How does a protein grip a surface that mixes greasy side chains, charges and the polar backbone of a β-strand? Nonpolar groups need a close fit, while polar groups that shed water need new partners. That is the problem posed by this site on ExbD, a biopolymer transporter protein from an Acidobacteriota bacterium.

Target: MRNRQQSQQSRTIVIQIVWTTNGQPPALKINQENVRWEDLETRLAEIYLKRAEKVAFVRGDADVDFQYVADVIDVAHHAGVERIGLLTEQPESGGE

Starting nanobody: QVQLVESGGGLVQAGGSLRLSCAASGRTSSIGLMGWFRQAQGKEREFVATIIVKVDSAYYTNSVKGRFTISRDDATNTVYLQMNSLKPEDTAIYYCAAITRLDGVIIQEPSSYEYWGQGTQVTVSS

Predicted starting complex, target first:
Amino acid sequence: MRNRQQSQQSRTIVIQIVWTTNGQPPALKINQENVRWEDLETRLAEIYLKRAEKVAFVRGDADVDFQYVADVIDVAHHAGVERIGLLTEQPESGGE
Amino acid sequence: QVQLVESGGGLVQAGGSLRLSCAASGRTSSIGLMGWFRQAQGKEREFVATIIVKVDSAYYTNSVKGRFTISRDDATNTVYLQMNSLKPEDTAIYYCAAITRLDGVIIQEPSSYEYWGQGTQVTVSS
């Protein structure tokens, strides 16, 4: 029997934007659980009803169009997330 | 390597409007986020609005939604904050801020922002 004790800290919520294939929208995960684009807001709203800290991180795969990162940030904000962290890898443009 | 200069502050009656400008110079092509923070006397600097430069997506603190609009002029590397329906509680020094590297930042946290302007005073009289 697995024990989900209070001693496990509440996990930081990470929304992953996972590249799939050319011409298709990326896949989404909330802390490794697959979620559909149309369900993202509802699922986040349910999560944040239970949390005092309204913080989420958004991670996009390197090949994901950055507009998808912006779309996820917008959905998270509408779902009640107040602070949004970015974990997107981005090459430095132009150097110095 | 990035310099930010705010302008447009002043004194205005409650219900009035102001438009703040923030002109960026230097290595502006590397800016990923530009936005506005404010600091009322005796309070901590707080997030107001930011724009993701690459895609022109804007994000606001809840208390200014529907009243403030952030926008960007890509030709001049200038960000604007249109402030409508101003209230006395909007009185603060408004700071422009920018981030060049997005990995590991929280867009609403002042500590994530690398470059700051000198601030412009906004005073809303009742």

Residues are numbered sequentially along each chain, not by an antibody scheme. All structures and binding outcomes here are predictions, untested by experiment.

At the start, the binder's CDR3 loop runs along the target's strand from R83 to L86, while CDR2 and nearby framework meet the helical face from F66 to H77. Every replacement is in the binder, and the starting design is the first running best.

## Mutant 1

Q: True or false: G32N/I107L is predicted to outperform the running best.

A: True, and it becomes the running best. In CDR3, L107 keeps isoleucine's backbone bond to target I84 and contact with L86, and also reaches I73. N32, in CDR1, has no steady contact, and binder Q108 loses its bond to target E82. The extra nonpolar packing may help, though neither replacement is tested alone.

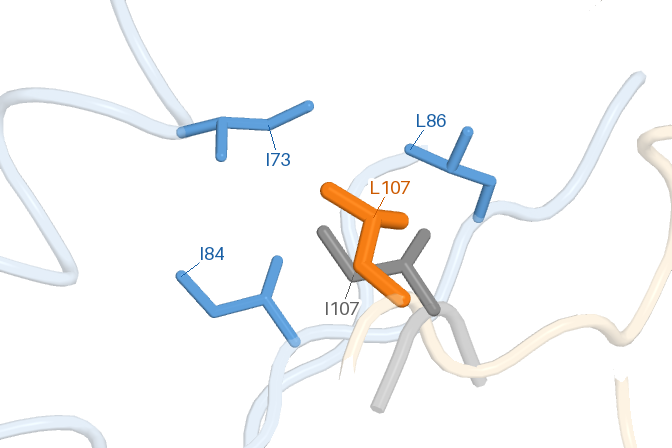
I107L beside target I73, I84 and L86, with the old side chain gray, the new one orange and target residues blue. These views use one predicted model apiece and draw its polar contacts as dashes; some don't hold up in repeat predictions, and the text doesn't count them.

## Mutant 2

Q: What is the predicted net effect of G104L/I106R on binding?

A: A large loss, with no reliable pose. Binder G104 paired backbone to backbone with target L86, and I106 lay against F57, R83 and G85. Leucine may crowd the pairing, while arginine brings positive charge near R83.

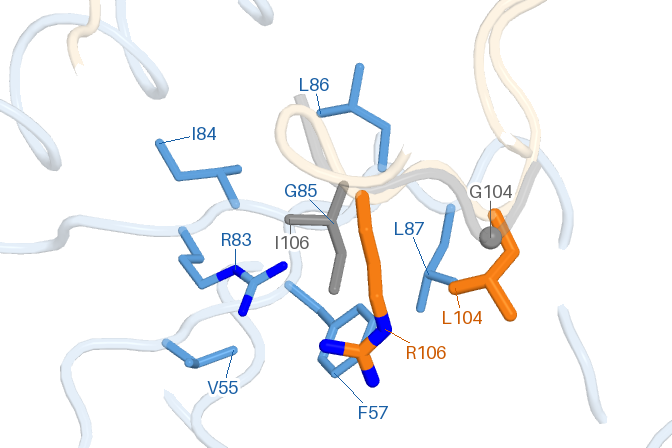
G104L/I106R near target F57, R83, G85 and L86.

## Mutant 3

Q: Would S57A/V105R/L107E be expected to make the binder better?

A: Probably not; it looks far worse, and its placement is uncertain. Binder S57 only grazed the helix, but V105 touched target L86, and L107 both I73 and L86. Burying charges against these greasy residues is probably costly.

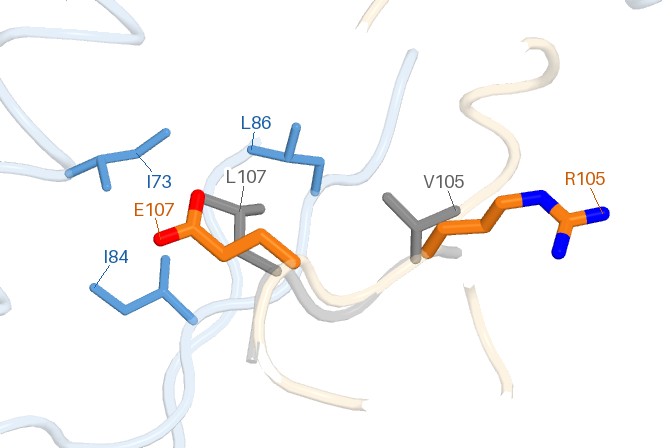
V105R/L107E overlaid on the earlier pose, with target I73, I84 and L86.

## Mutant 4

Q: In your view, does Y59P/R101V/V105A make the modelled binder stick better?

A: No, much worse, and no convincing complex forms. Binder Y59 hydrogen-bonded to target A70's backbone and touched I73 and D74; R101 had no steady partner. Proline may distort CDR2, and alanine offers target L86 less surface than valine.

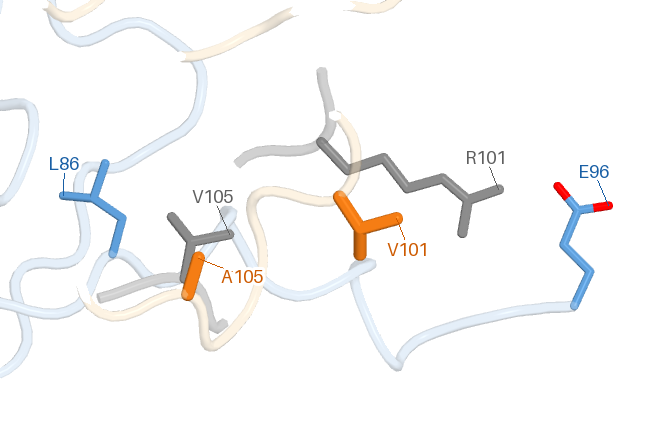
R101V/V105A with target L86 and E96.

## Mutant 5

Q: Is G104I/V105M/Q108W predicted to bind less or more avidly than the running best?

A: Far less avidly, without a dependable pose. All three positions hydrogen-bonded to the target's strand, 104 and 105 at L86 and 108 at I84. Larger side chains may obstruct that close approach.

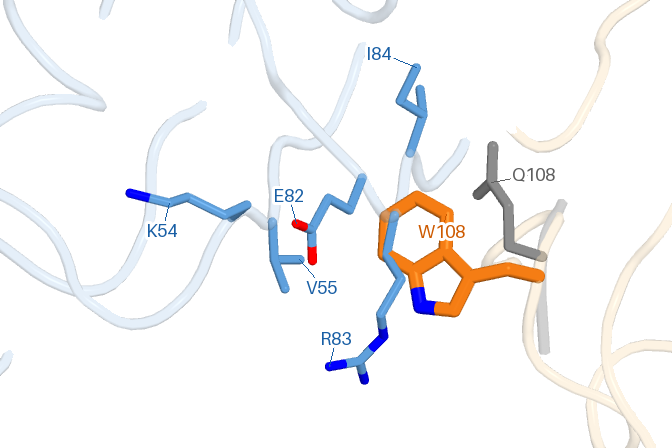
Q108W overlaid on the earlier pose, with target E82, R83 and I84.

## Mutant 6

Q: True or false: G104F/E109Y would outperform the running best in prediction.

A: False; it falls far short and finds no settled position. Tyrosine cannot make binder E109's salt bridge with target R83. Every replacement of G104 so far accompanies a lost pose, suggesting little room beside target L86, although each had companions.

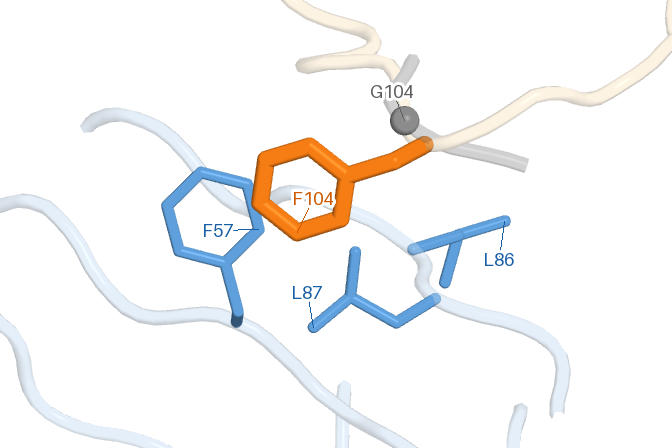
G104F overlaid on the earlier pose, with target F57, L86 and L87.

## Mutant 7

Q: What net effect on binding is computed for I52Y/E109D?

A: A large loss. The binder docks differently: position 52, in CDR2, leaves target F66 for target T12, V55 and F57, and D109 has no steady contact in place of the R83 salt bridge. Tyrosine may be too big for isoleucine's niche.

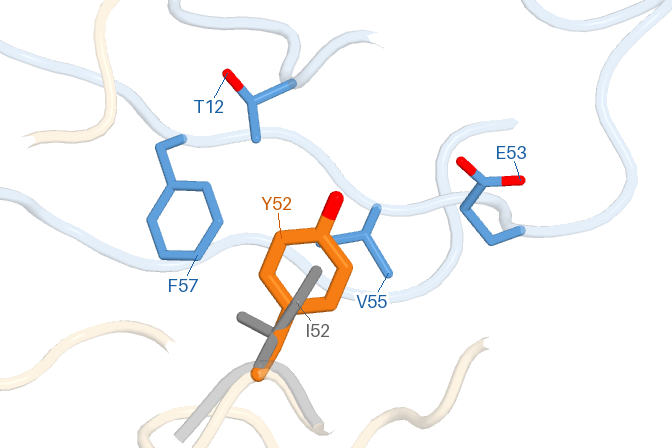
I52Y with target T12, V55 and F57, the old binder overlaid on the new pose.

## Mutant 8

Q: Would R101N/L102N improve predicted binding?

A: Probably not; it looks far worse. Binder L102 lightly brushed target F66, L86 and T88, whereas N102 rests on L86 alone. Position 101 has no steady contact either way. A polar amide may suit this greasy patch poorly, but the contacts hardly explain so large a drop.

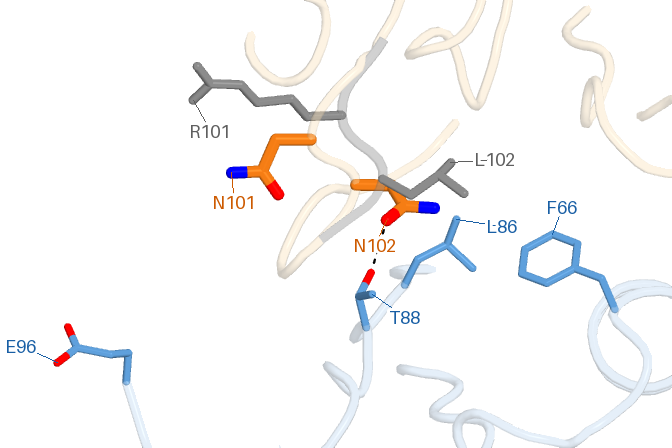
R101N/L102N near target F66, L86 and T88.

## Mutant 9

Q: Does D103M/V105I/E114Q help the binder stick in the model?

A: Yes, it improves predicted binding and becomes the running best. Binder D103 hydrogen-bonded to target T88; M103 instead lies against L87 and E89. I105 keeps valine's backbone bond and packing with L86, Q114 has no steady contact, and binder V55 loses touch with target F66. Added nonpolar surface and less negative charge near E89 could both contribute.

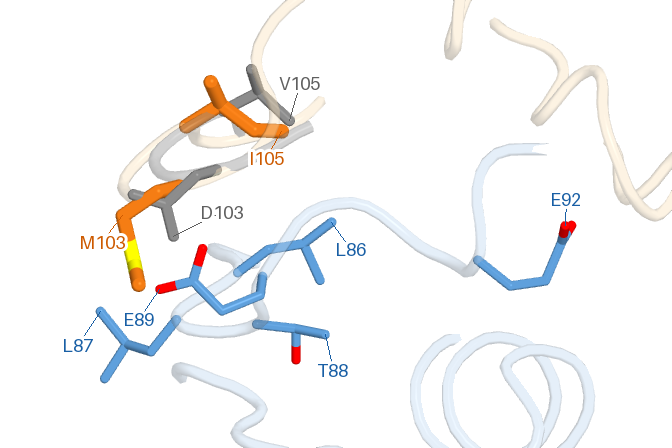
D103M/V105I along target L86, L87, T88 and E89.

## Mutant 10

Q: Should we expect Y59L/T100E to bind less or more avidly?

A: More avidly, so it is carried forward. Position 59 gives up its bond to target A70 and contact with D74, and now packs against I73 and H77. Binder I52 gains target A70, L102 gains L86, and L107 trades L86 for I73. Position 100 has no steady contact. The smaller leucine may let the binder settle against the helix.

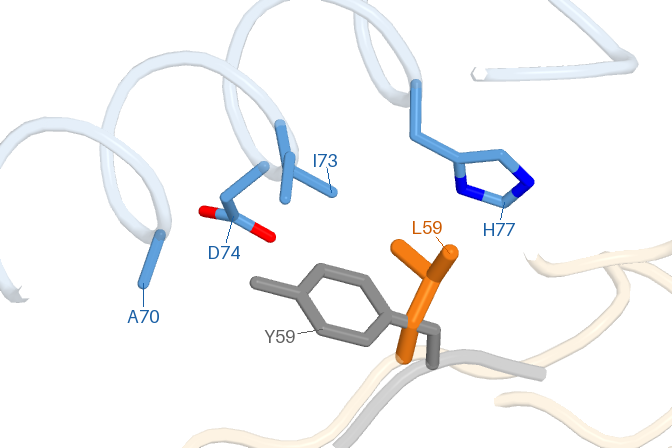
Y59L beside target A70, I73, D74 and H77.

## Mutant 11

Q: True or false: S29Q/N32E is predicted to beat the running best.

A: False; it does far worse. In the running best, binder N32 hydrogen-bonds to target S93. E32 does not, and binder M103 loses target L87. Position 29 has no steady contact before or after. The new negative charge may be unwelcome near the target's acidic tail.

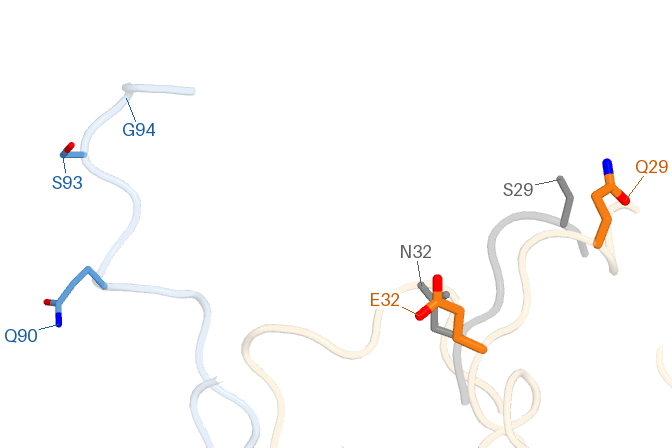
S29Q/N32E near target Q90, S93 and G94.

## Mutant 12

Q: What is the modelled net effect of I106F/Q108E/E109D?

A: A large loss in binding, though most contacts survive. F106 keeps isoleucine's partners and adds target I84, and D109 still pairs with R83. E108 loses the bond to target E82's backbone that Q108 makes in the running best, plausibly because a carboxylate cannot donate it. These changes only partly explain the drop.

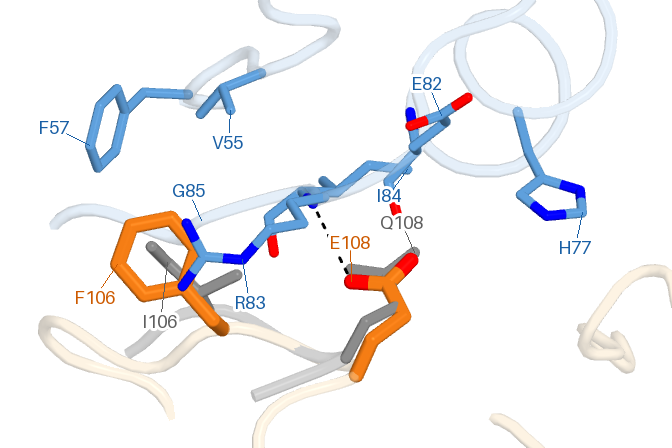
I106F/Q108E with target F57, E82, R83, I84 and G85.

## Mutant 13

Q: Would I105F/Q108Y be expected to improve the binder?

A: Probably not; it looks far worse, with no trustworthy pose. Binder I105 sat against target L86, and Q108 bonded to the backbone of E82 and I84. Aromatic rings may be too bulky here, and tyrosine lacks glutamine's amide.

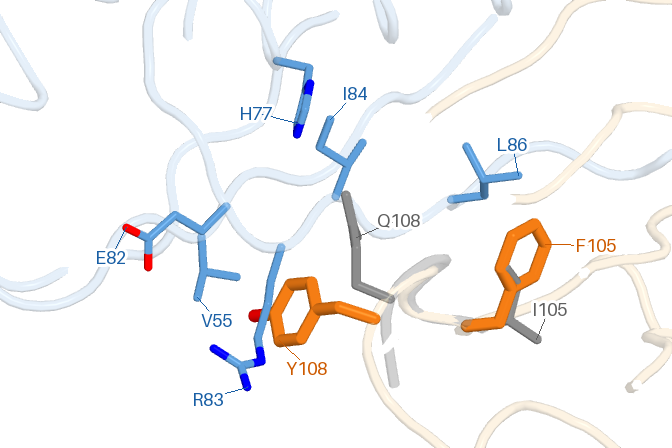
I105F/Q108Y overlaid on the earlier pose, with target E82, I84 and L86.

## Mutant 14

Q: Does S29Y/L107P give a better predicted grip?

A: No, a much worse one, and the docking is uncertain. Binder S29 had no steady partner, but L107 touched target I73 and paired with I84's backbone. Proline has no backbone NH and probably disrupts that pairing.

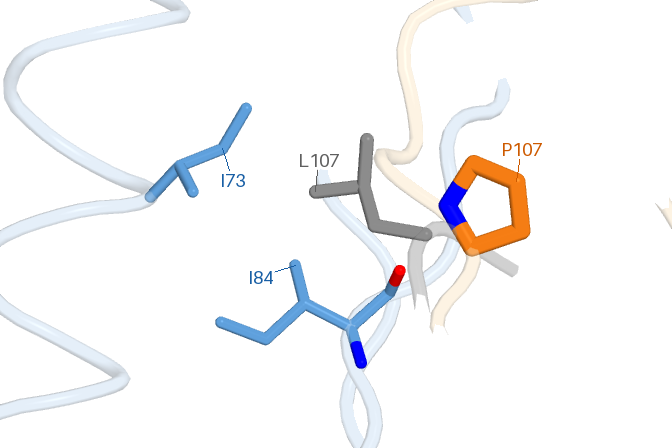
L107P overlaid on the earlier pose, with target I73 and I84.

## Mutant 15

Q: Is E100R/E109D computed to bind less or more avidly?

A: About equally, so the running best stays. Position 100 remains without steady contact, and the shorter D109 keeps the salt bridge with target R83. This suggests that the partner replacements drove the losses in mutants 7 and 12.

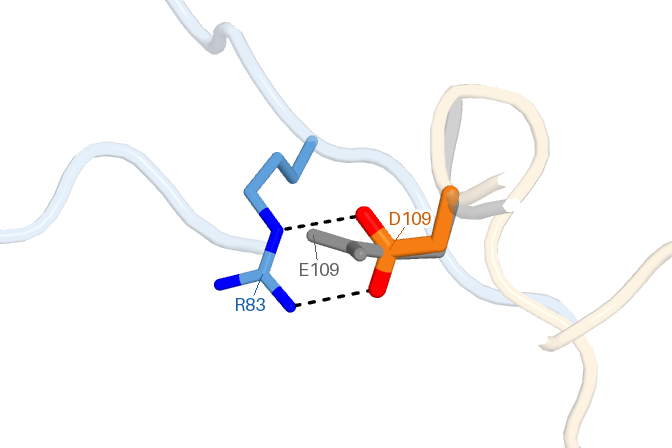
E109D beside target R83.

## Mutant 16

Q: True or false: L59I/E109V would outperform the running best in the model.

A: False; it underperforms. I59 retains target I73 and H77, and binder K65 gains contact with H77, but V109 merely grazes R83. The missing salt bridge is the likelier cause.

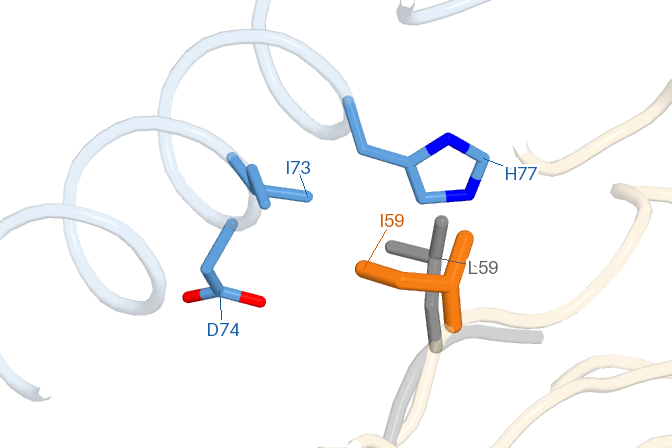
L59I with target I73, D74 and H77.

## Mutant 17

Q: What net effect on binding is predicted for N32Y/K54N?

A: A large loss, with no reliable complex. Binder N32 bonded to target S93, while K54 skimmed F66, Q90, E92 and S93. Tyrosine may crowd this edge, and asparagine removes a positive charge near E92.

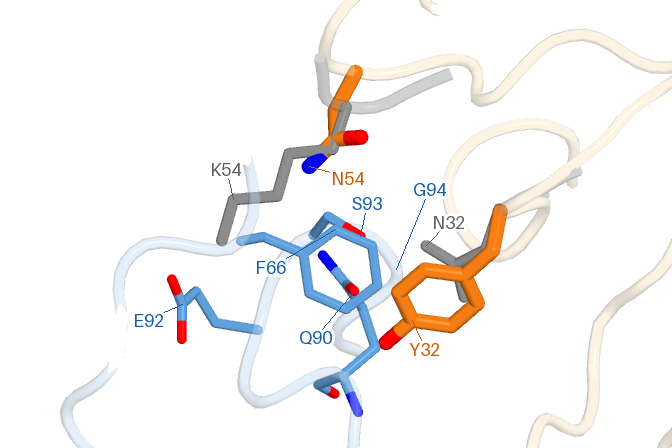
N32Y/K54N overlaid on the earlier pose, with target F66, Q90, E92 and S93.

## What the target wants

The overall best is mutant 10, carrying G32N/Y59L/T100E/D103M/V105I/I107L/E114Q. It has a confidently modelled interface and is predicted to bind far better than the start.

Final sequence: QVQLVESGGGLVQAGGSLRLSCAASGRTSSINLMGWFRQAQGKEREFVATIIVKVDSALYTNSVKGRFTISRDDATNTVYLQMNSLKPEDTAIYYCAAIERLMGIILQEPSSYQYWGQGTQVTVSS

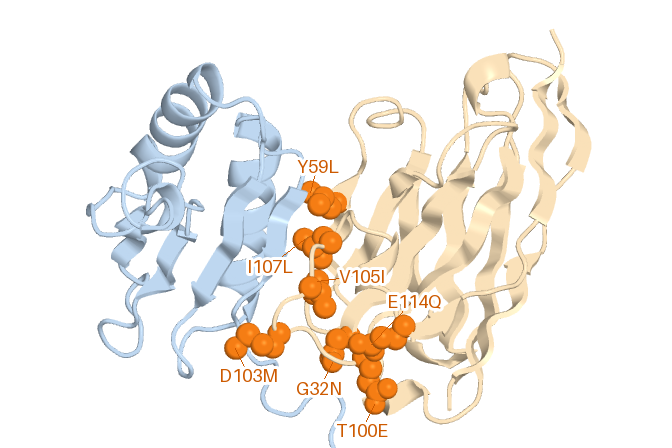
The final complex, target pale blue and binder pale orange, with side chains that differ from the start as orange spheres.

The predictions favor a CDR3 that pairs with the target's backbone, through binder G104 and I105 at L86 and binder L107 at I84. They favor glycine at 104 and medium-sized nonpolar side chains at 102, 103 and 105 to 107, covering target F57, I73, L86 and L87. Binder Q108 supplies an amide for the target's backbone, and an acid at 109, glutamate or aspartate, meets target R83.

On the helix, they favor aliphatic residues at binder 52, 55 and 59, facing target F66, Q67, A70, I73 and H77, with binder Y60's backbone bonded to H77. Binder N32 adds a polar link to target S93, while position 100 appears to tolerate either charge.

They disfavor bulk at 104, charges or aromatic rings from 105 to 108, proline at 59 or 107, and losing the acid at 109. Since every mutant combines replacements, these single-position preferences remain inferences.